# Designing an antibody Fv against a LytTR family regulator

The target is a LytTR family transcriptional regulator from Chitinophagaceae, possibly a single domain of it.

Target sequence: MYKKAFFFRQDRQLKKINLEEIIYLEAKKNYTKLYTANGSYIARISLVEAMKLLPEGKFLRVHRSYAVAADHIDVVKRDGILLASLPVEVPVSRIYYGSFTKQFTILDSADIDTGKKRTINARERRR

Starting Fv, with each chain numbered sequentially: VH: DVQLKQSGPGLVQPSQSLSITCTVSGFSRTNYMMHWVRQSPGKGLEWLGVIINERVTLYNAAFISRLTISKDNSKSQVFFKMNSLQANDTGIYYCGRGHFFGAMYYWGQGTSVTVSS VL: DIQMTQTTSSLSASLGDRVTISCRASQDILGDLNWYQQKPDGTVKLLIYYASKLHSGVPSRFSGSGSGTDYSLTISNLEQEDIATYFCQQDLRQPPTFGGGTKLEIK

Structure prediction before any mutation:
Amino acid sequence: MYKKAFFFRQDRQLKKINLEEIIYLEAKKNYTKLYTANGSYIARISLVEAMKLLPEGKFLRVHRSYAVAADHIDVVKRDGILLASLPVEVPVSRIYYGSFTKQFTILDSADIDTGKKRTINARERRR
Amino acid sequence: DVQLKQSGPGLVQPSQSLSITCTVSGFSRTNYMMHWVRQSPGKGLEWLGVIINERVTLYNAAFISRLTISKDNSKSQVFFKMNSLQANDTGIYYCGRGHFFGAMYYWGQGTSVTVSS
Amino acid sequence: DIQMTQTTSSLSASLGDRVTISCRASQDILGDLNWYQQKPDGTVKLLIYYASKLHSGVPSRFSGSGSGTDYSLTISNLEQEDIATYFCQQDLRQPPTFGGGTKLEIK
Repeated sequence: MYKKAFFFRQDRQLKKINLEEIIYLEAKKNYTKLYTANGSYIARISLVEAMKLLPEGKFLRVHRSYAVAADHIDVVKRDGILLASLPVEVPVSRIYYGSFTKQFTILDSADIDTGKKRTINARERRR
Repeated sequence: DVQLKQSGPGLVQPSQSLSITCTVSGFSRTNYMMHWVRQSPGKGLEWLGVIINERVTLYNAAFISRLTISKDNSKSQVFFKMNSLQANDTGIYYCGRGHFFGAMYYWGQGTSVTVSS
Repeated sequence: DIQMTQTTSSLSASLGDRVTISCRASQDILGDLNWYQQKPDGTVKLLIYYASKLHSGVPSRFSGSGSGTDYSLTISNLEQEDIATYFCQQDLRQPPTFGGGTKLEIK
């Protein structure tokens, strides 16, 4: 079943959030902070558990403490991701870099011909 | 180096409007967030709102009925307008460029506003 | 709203002293706490973000610590230029809210 929205508790009410509104997530111990263009919200769920509820492929774990919505990525740098929807850069840890970039289709003949997975790196893509 | 320069002093009569312009220099990107905060004797520092982009602004609920924040990216300017000022609106008004909702890395010099009772 | 409390409104210390300024939140703010310095002329600077991370260009004699509801700012080796009012601020929940400030004076 496709989930289009979540509900979470806020001030003794249930707040609806559409999955398309979620731009990135930040781990806060056993809570997850959800960032949208219209504000941020805190949910009583760990990042690990929140990722299990999210549709596969739509959100990428990029750091121990961060996940990003793939549709909101603008630029992937070695140590950060620039977002299209917010003027922020989300940290990327080296441990996660190779794992999440495997999901990208990269228009580079070296990535096609060798079957080798290459991480996105601005310096490697310069002419 | 990032600089935030606020327009001149705000002298306001009761029930009139306050307008402040915050001009950004030293940064070429147009996609930035701008917070507004005031400092008053009665309530100290209060967050007033943030403009996230040209389409989206978030306001403190206490001010939403009389506060408008907008921006002009071509001029690197953010505009603050608050209507119906009263004596308890007297204070120093700051713009600030911040990381996410609430943290302000760079502050304007402040605009002192006095409203007679 | 989350209430931020700085119970010490004024503090005097000597040059070279180690000074600690306290801040308490009305609920757990999960480390989303910032410290600001307001000079007597009204200029304001960010010192510390995420409770303990030093903002670029801030002298290393400033440090932040704490978790949960209790946080502190420490100034080691106090200097004349540290005369200011220091404010804490939470940014976990909207609206972000500030402590009442602690004015630091040199004896």

Every structure and effect described here is a prediction, and none rests on a binding measurement.

## Light CDR1 and the heavy loops

Round 1 makes light G31D, which is predicted to be advantageous. The starting Fv has no reliable pose, whereas the variant places D31 against target K29 in a salt bridge. A carboxylate suits this lysine and may help orient the antibody. The variant becomes the template, the best design so far, on which subsequent substitutions are made and judged.

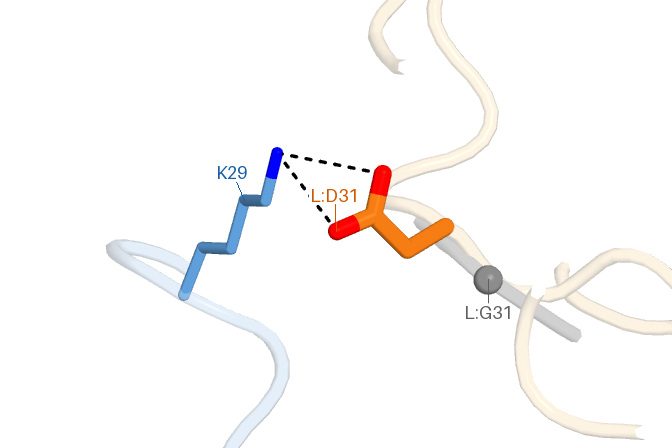
Light G31D by target K29, with the old side chain gray, the new one orange and target residues blue. Here and below, any dashes link polar atoms that lie close in one sampled model; the description keeps to bonds found in a majority of the models.

Round 2 tries heavy F100T, and the ranking hardly moves. The phenylalanine lies against target Y35 and G39, while threonine only grazes Y35. The ring's contacts therefore seem dispensable. The template is unchanged.

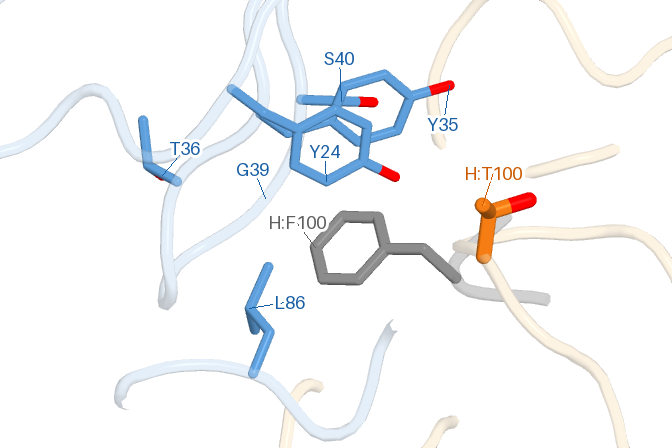
Heavy F100T with target Y35, G39 and their neighbors.

In round 3, heavy V56N ranks higher and is kept. Valine in CDR2 only brushes target A37 and N38, but asparagine rests against A37. A polar amide may suit the edge of this target loop better, although no hydrogen bond appears to support that idea.

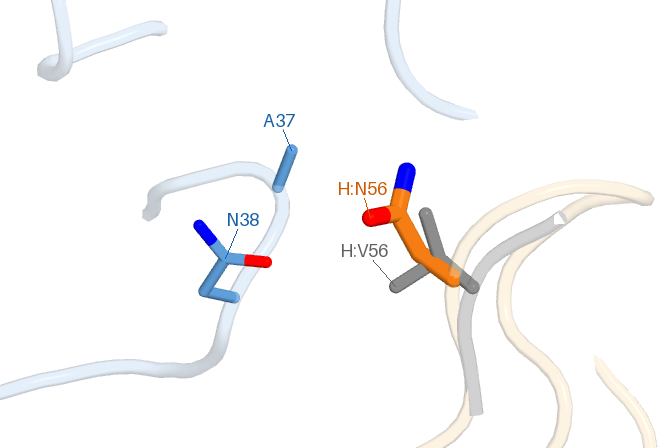
Heavy V56N beside target A37 and N38.

Round 4 combines heavy F100G with light P96L for a predicted gain, and both enter the template. Heavy F100, by now lying against target Y66, gives way to a glycine that just reaches target V88. Light 96 has no lasting target contact as either residue.

Nearby, heavy F101 settles against target L86, and light R93 meets target Q10 and forms a salt bridge with D11. Light L92 loses a backbone hydrogen bond to target K33. The two CDR3 loops may be resettling, but neither substitution can be credited alone.

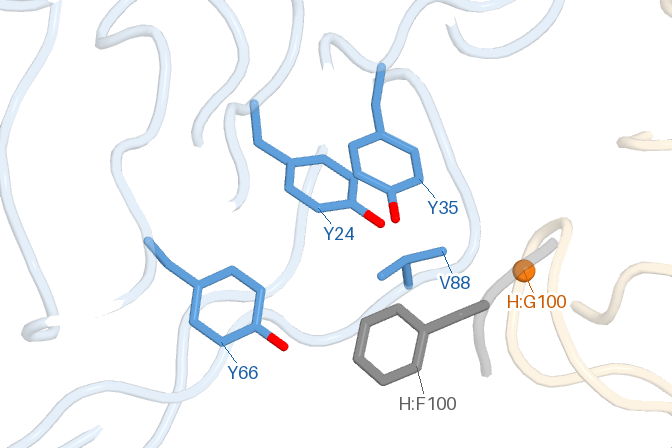
Heavy F100G with target Y24, Y35, Y66 and V88.

## Around the target's lysines

Round 5 introduces light D31F, which is predicted to be tolerated but is not adopted. In this template D31 no longer holds a steady contact, and phenylalanine only skims target K29. Elsewhere, heavy I52 gains contact with target A37, light Q94 with G39, and light L30 a backbone hydrogen bond to K28. The salt bridge of round 1 is apparently not a lasting requirement.

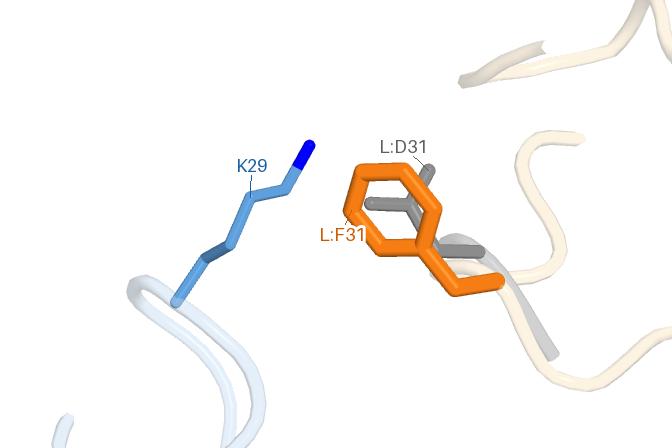
Light D31F near target K29.

Round 6 pairs light D32E with light R93K, and the variant ranks lower. D32 forms salt bridges with target K28 and K33. The longer glutamate keeps both and leans on K28, but brings its negative charge close to target E26. Light K93 retains the bridge to target D11 while losing Q10, and light L30 slips off target K28. Either charge repulsion or lost packing could contribute, and both substitutions are dropped.

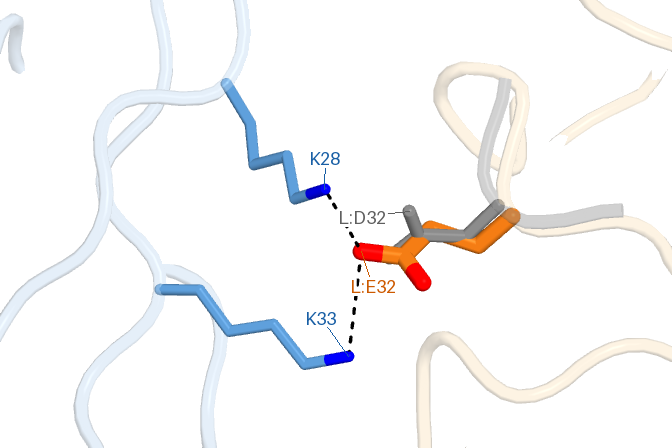
Light D32E with target K28 and K33.

## The CDR3 loops and target residues 35 to 41

Round 7 brings heavy F101Y together with light R93L and is predicted to be advantageous. Heavy F101 already touches target G39 and L86. Tyrosine keeps these contacts, adds Y35, and hydrogen bonds to the backbone of target T36, A37 and G39. Its hydroxyl offers the loop a polar partner that phenylalanine lacks.

Light 93 trades its contacts with target Q10 and D11 for nonpolar packing against Y41. Light L92 gains a backbone hydrogen bond to target S40, while heavy I52 meets target A37 and light Q94 meets G39. Both substitutions are carried forward, with their separate shares unresolved.

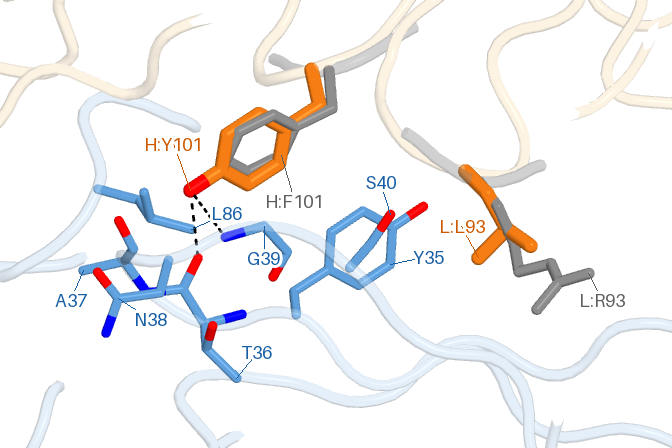
Heavy F101Y and light R93L with target residues Y35 to S40 and L86.

## CDR1 of both chains and heavy CDR2

In round 8, heavy Y32I with light D32N gives a large predicted loss. The variant has no dependable pose and is discarded. In the template, heavy Y32 only grazes target P87, whereas light D32 bridges target K28 and K33. Removing that charge is a plausible cause, but the heavy substitution may also disturb its own loop.

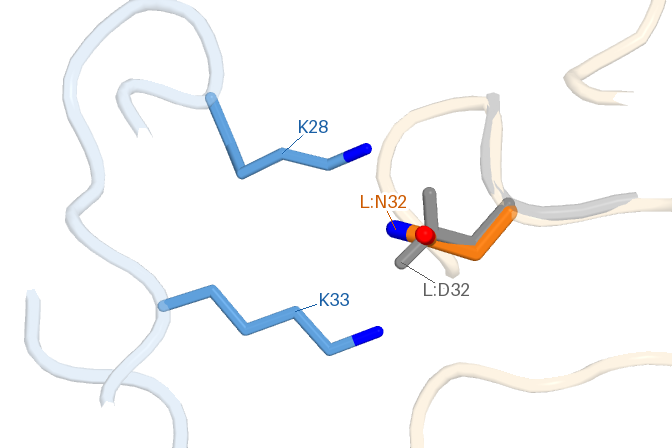
Light D32N with target K28 and K33, the variant laid onto the template's pose.

Heavy N31D, in round 9, leaves the ranking about level. Both residues lie against target P87. They are similar in size, and proline offers no charge to pair with, which may explain the indifference. N31 stays.

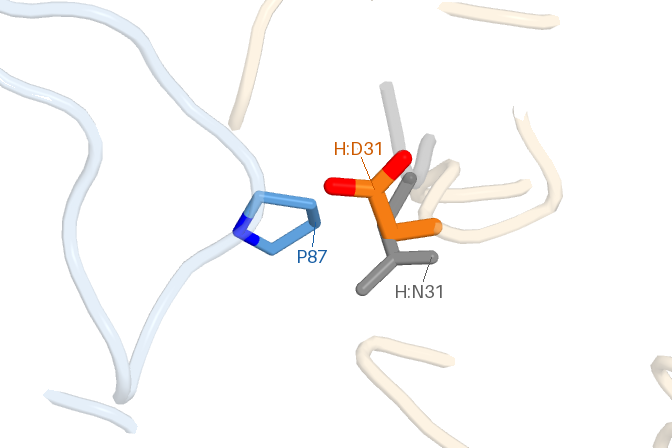
Heavy N31D next to target P87.

Round 10 tests heavy M33I, which is predicted to be damaging. Isoleucine contacts target P87 as methionine does, but the surroundings loosen. Heavy I52 leaves target A37, heavy Y101 leaves L86, and light L92 loses its hydrogen bond to S40. A side chain branched near the backbone may fit less easily than flexible methionine, which is retained.

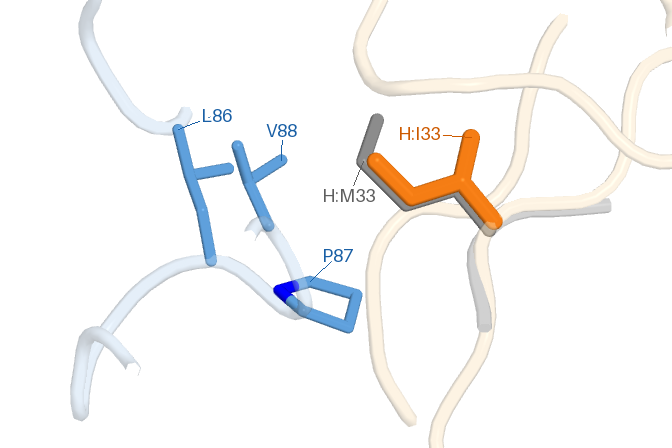
Heavy M33I with target L86, P87 and V88.

Round 11 makes heavy M33I alongside heavy I52L, and this too ranks lower than the template. Heavy I33 still meets target P87, and L52 adds target L86 to the existing A37 contact. Heavy N53 gains a hydrogen bond to the backbone of target S85, and heavy N56 meets A37. However, heavy Y101 again loses target L86, and light Q94 loses G39. The new contacts do not appear to offset M33I, and the pair is set aside.

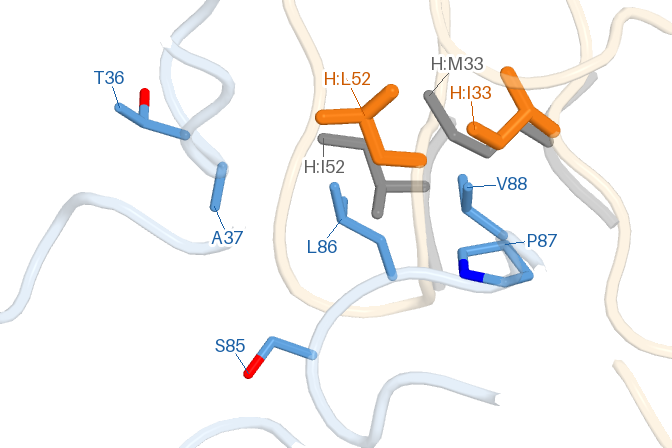
Heavy I52L and M33I with target T36, A37 and S85 to V88.

With heavy Y32F, round 12 is predicted to be neutral. Either ring makes only glancing contact with target P87, so the hydroxyl seems unnecessary. Light L93 picks up target I42 without a clear benefit, and the template stands.

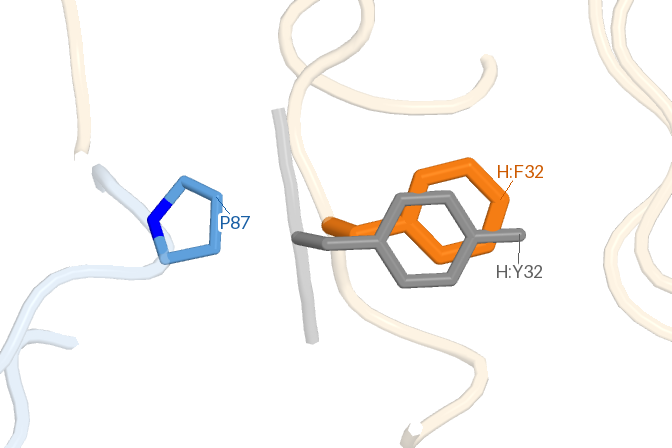
Heavy Y32F near target P87.

## Light CDR1 and CDR3

Round 13 joins light D32E to light L92F, with a predicted loss. Glutamate again keeps the bridges to target K28 and K33 and lies along K28. Light F92 contacts target I42, and its backbone hydrogen bond goes to K33 instead of S40. Light L30 loses target I42, perhaps displaced by the ring, and heavy I52 loses A37. Neither substitution is kept. Both D32E variants rank lower, which suggests that length matters here, though D32E is never tested alone.

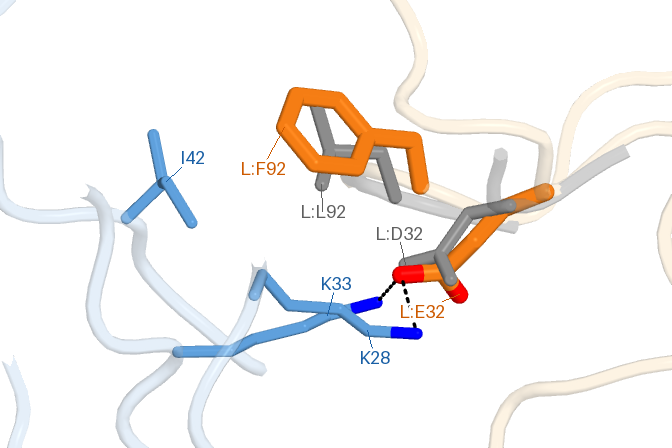
Light D32E and L92F with target K28, K33 and I42.

In round 14, light D32W plus light L93I is predicted to be damaging. Tryptophan spreads over target E26, K28 and K33 but cannot form salt bridges. Light I93 gives up target Y41 for faint contacts with Q10, S40 and I42. Light D31 now bridges to target K28 and light Y50 rests against it, while light L30 loses K28 and heavy I52 loses A37.

The pair is rejected. Its loss is smaller than that of round 8, so a missing charge at light 32 need not destroy the pose.

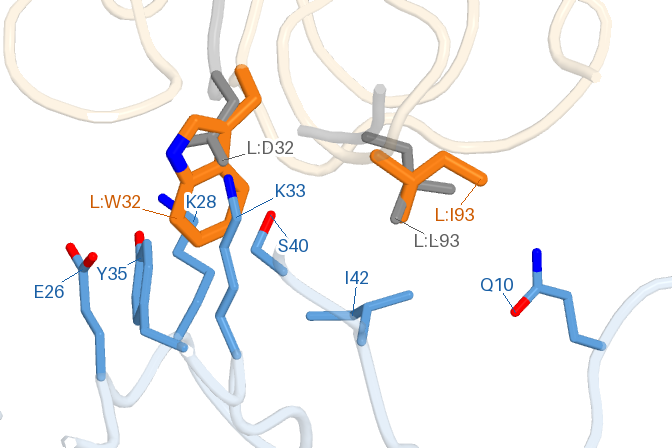
Light D32W and L93I among target residues including E26, K28, K33 and I42.

## Heavy CDR2 and CDR3

Round 15 isolates heavy I52L, which is predicted to be tolerated. Leucine keeps target A37 and also reaches L86, yet brings no advantage, so I52 remains. This supports M33I as the source of the loss in round 11.

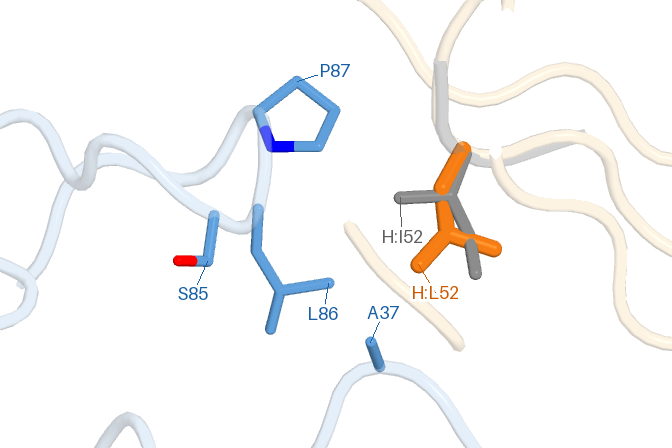
Heavy I52L with target A37, S85, L86 and P87.

Round 16 makes heavy Y101H, and the design ranks far lower. Tyrosine's packing against target Y35, G39 and L86 disappears, along with its hydrogen bonds to the loop backbone. Histidine merely brushes target Y66. New contacts from heavy N56 to target A37, light L30 to K28 and light L93 to I42 do not compensate. The shorter, more polar ring probably cannot both fill the site and reach the backbone, and Y101 stays.

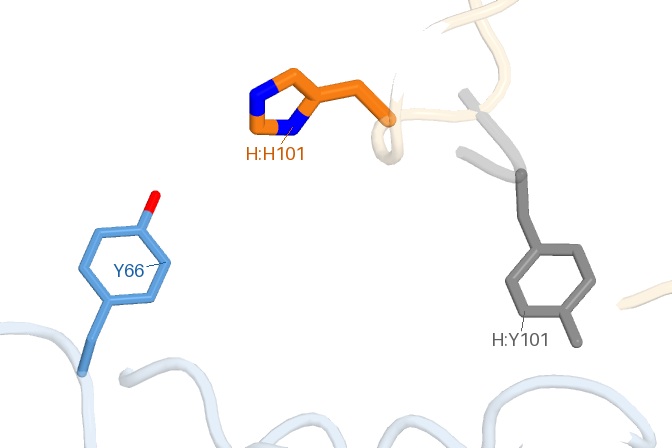
Heavy Y101H and target Y66, with the template laid onto the variant's pose.

## What the predictions favor

The best design comes from round 7. It carries heavy V56N, F100G and F101Y with light G31D, R93L and P96L, ranks far higher than the start, and has a confidently predicted interface.

Final Fv: VH: DVQLKQSGPGLVQPSQSLSITCTVSGFSRTNYMMHWVRQSPGKGLEWLGVIINERNTLYNAAFISRLTISKDNSKSQVFFKMNSLQANDTGIYYCGRGHGYGAMYYWGQGTSVTVSS VL: DIQMTQTTSSLSASLGDRVTISCRASQDILDDLNWYQQKPDGTVKLLIYYASKLHSGVPSRFSGSGSGTDYSLTISNLEQEDIATYFCQQDLLQPLTFGGGTKLEIK

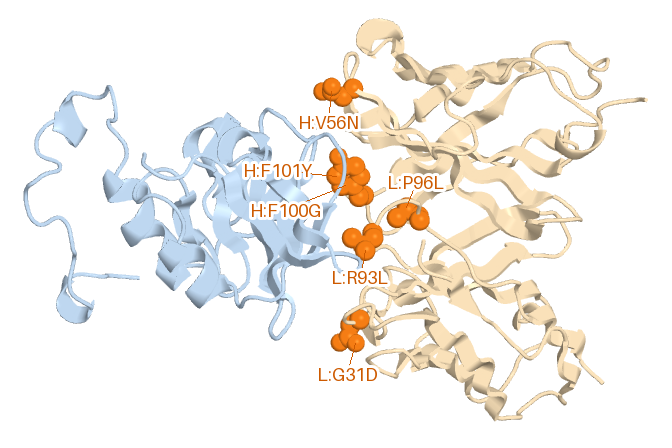
The final complex, with the target pale blue, the Fv pale orange and side chains that differ from the start as orange spheres.

The predictions favor tyrosine at heavy 101, where one side chain combines packing against target Y35, G39 and L86 with hydrogen bonds to the loop backbone. Around it, they favor flexible methionine at heavy 33 against target P87, and isoleucine or leucine at heavy 52 against A37. Heavy L58 covers target N38.

On the light chain, the preference appears to be a short acidic residue at 32, between target K28 and K33, and leucine at 93 against Y41, although the evidence for both comes from paired substitutions. Light L30 covers target K28, Y31 and I42. Hydrogen bonds from light D91 to target K33, and from light L92 and Q94 to S40, complete the interface, though L30, D91 and Q94 are never varied.

Light 31 and heavy 31 accept some change, heavy 32 accepts either tyrosine or phenylalanine, and heavy 100 needs no large side chain. The predictions argue against histidine at heavy 101 and isoleucine at heavy 33 and, less certainly, against lengthening or neutralizing light D32.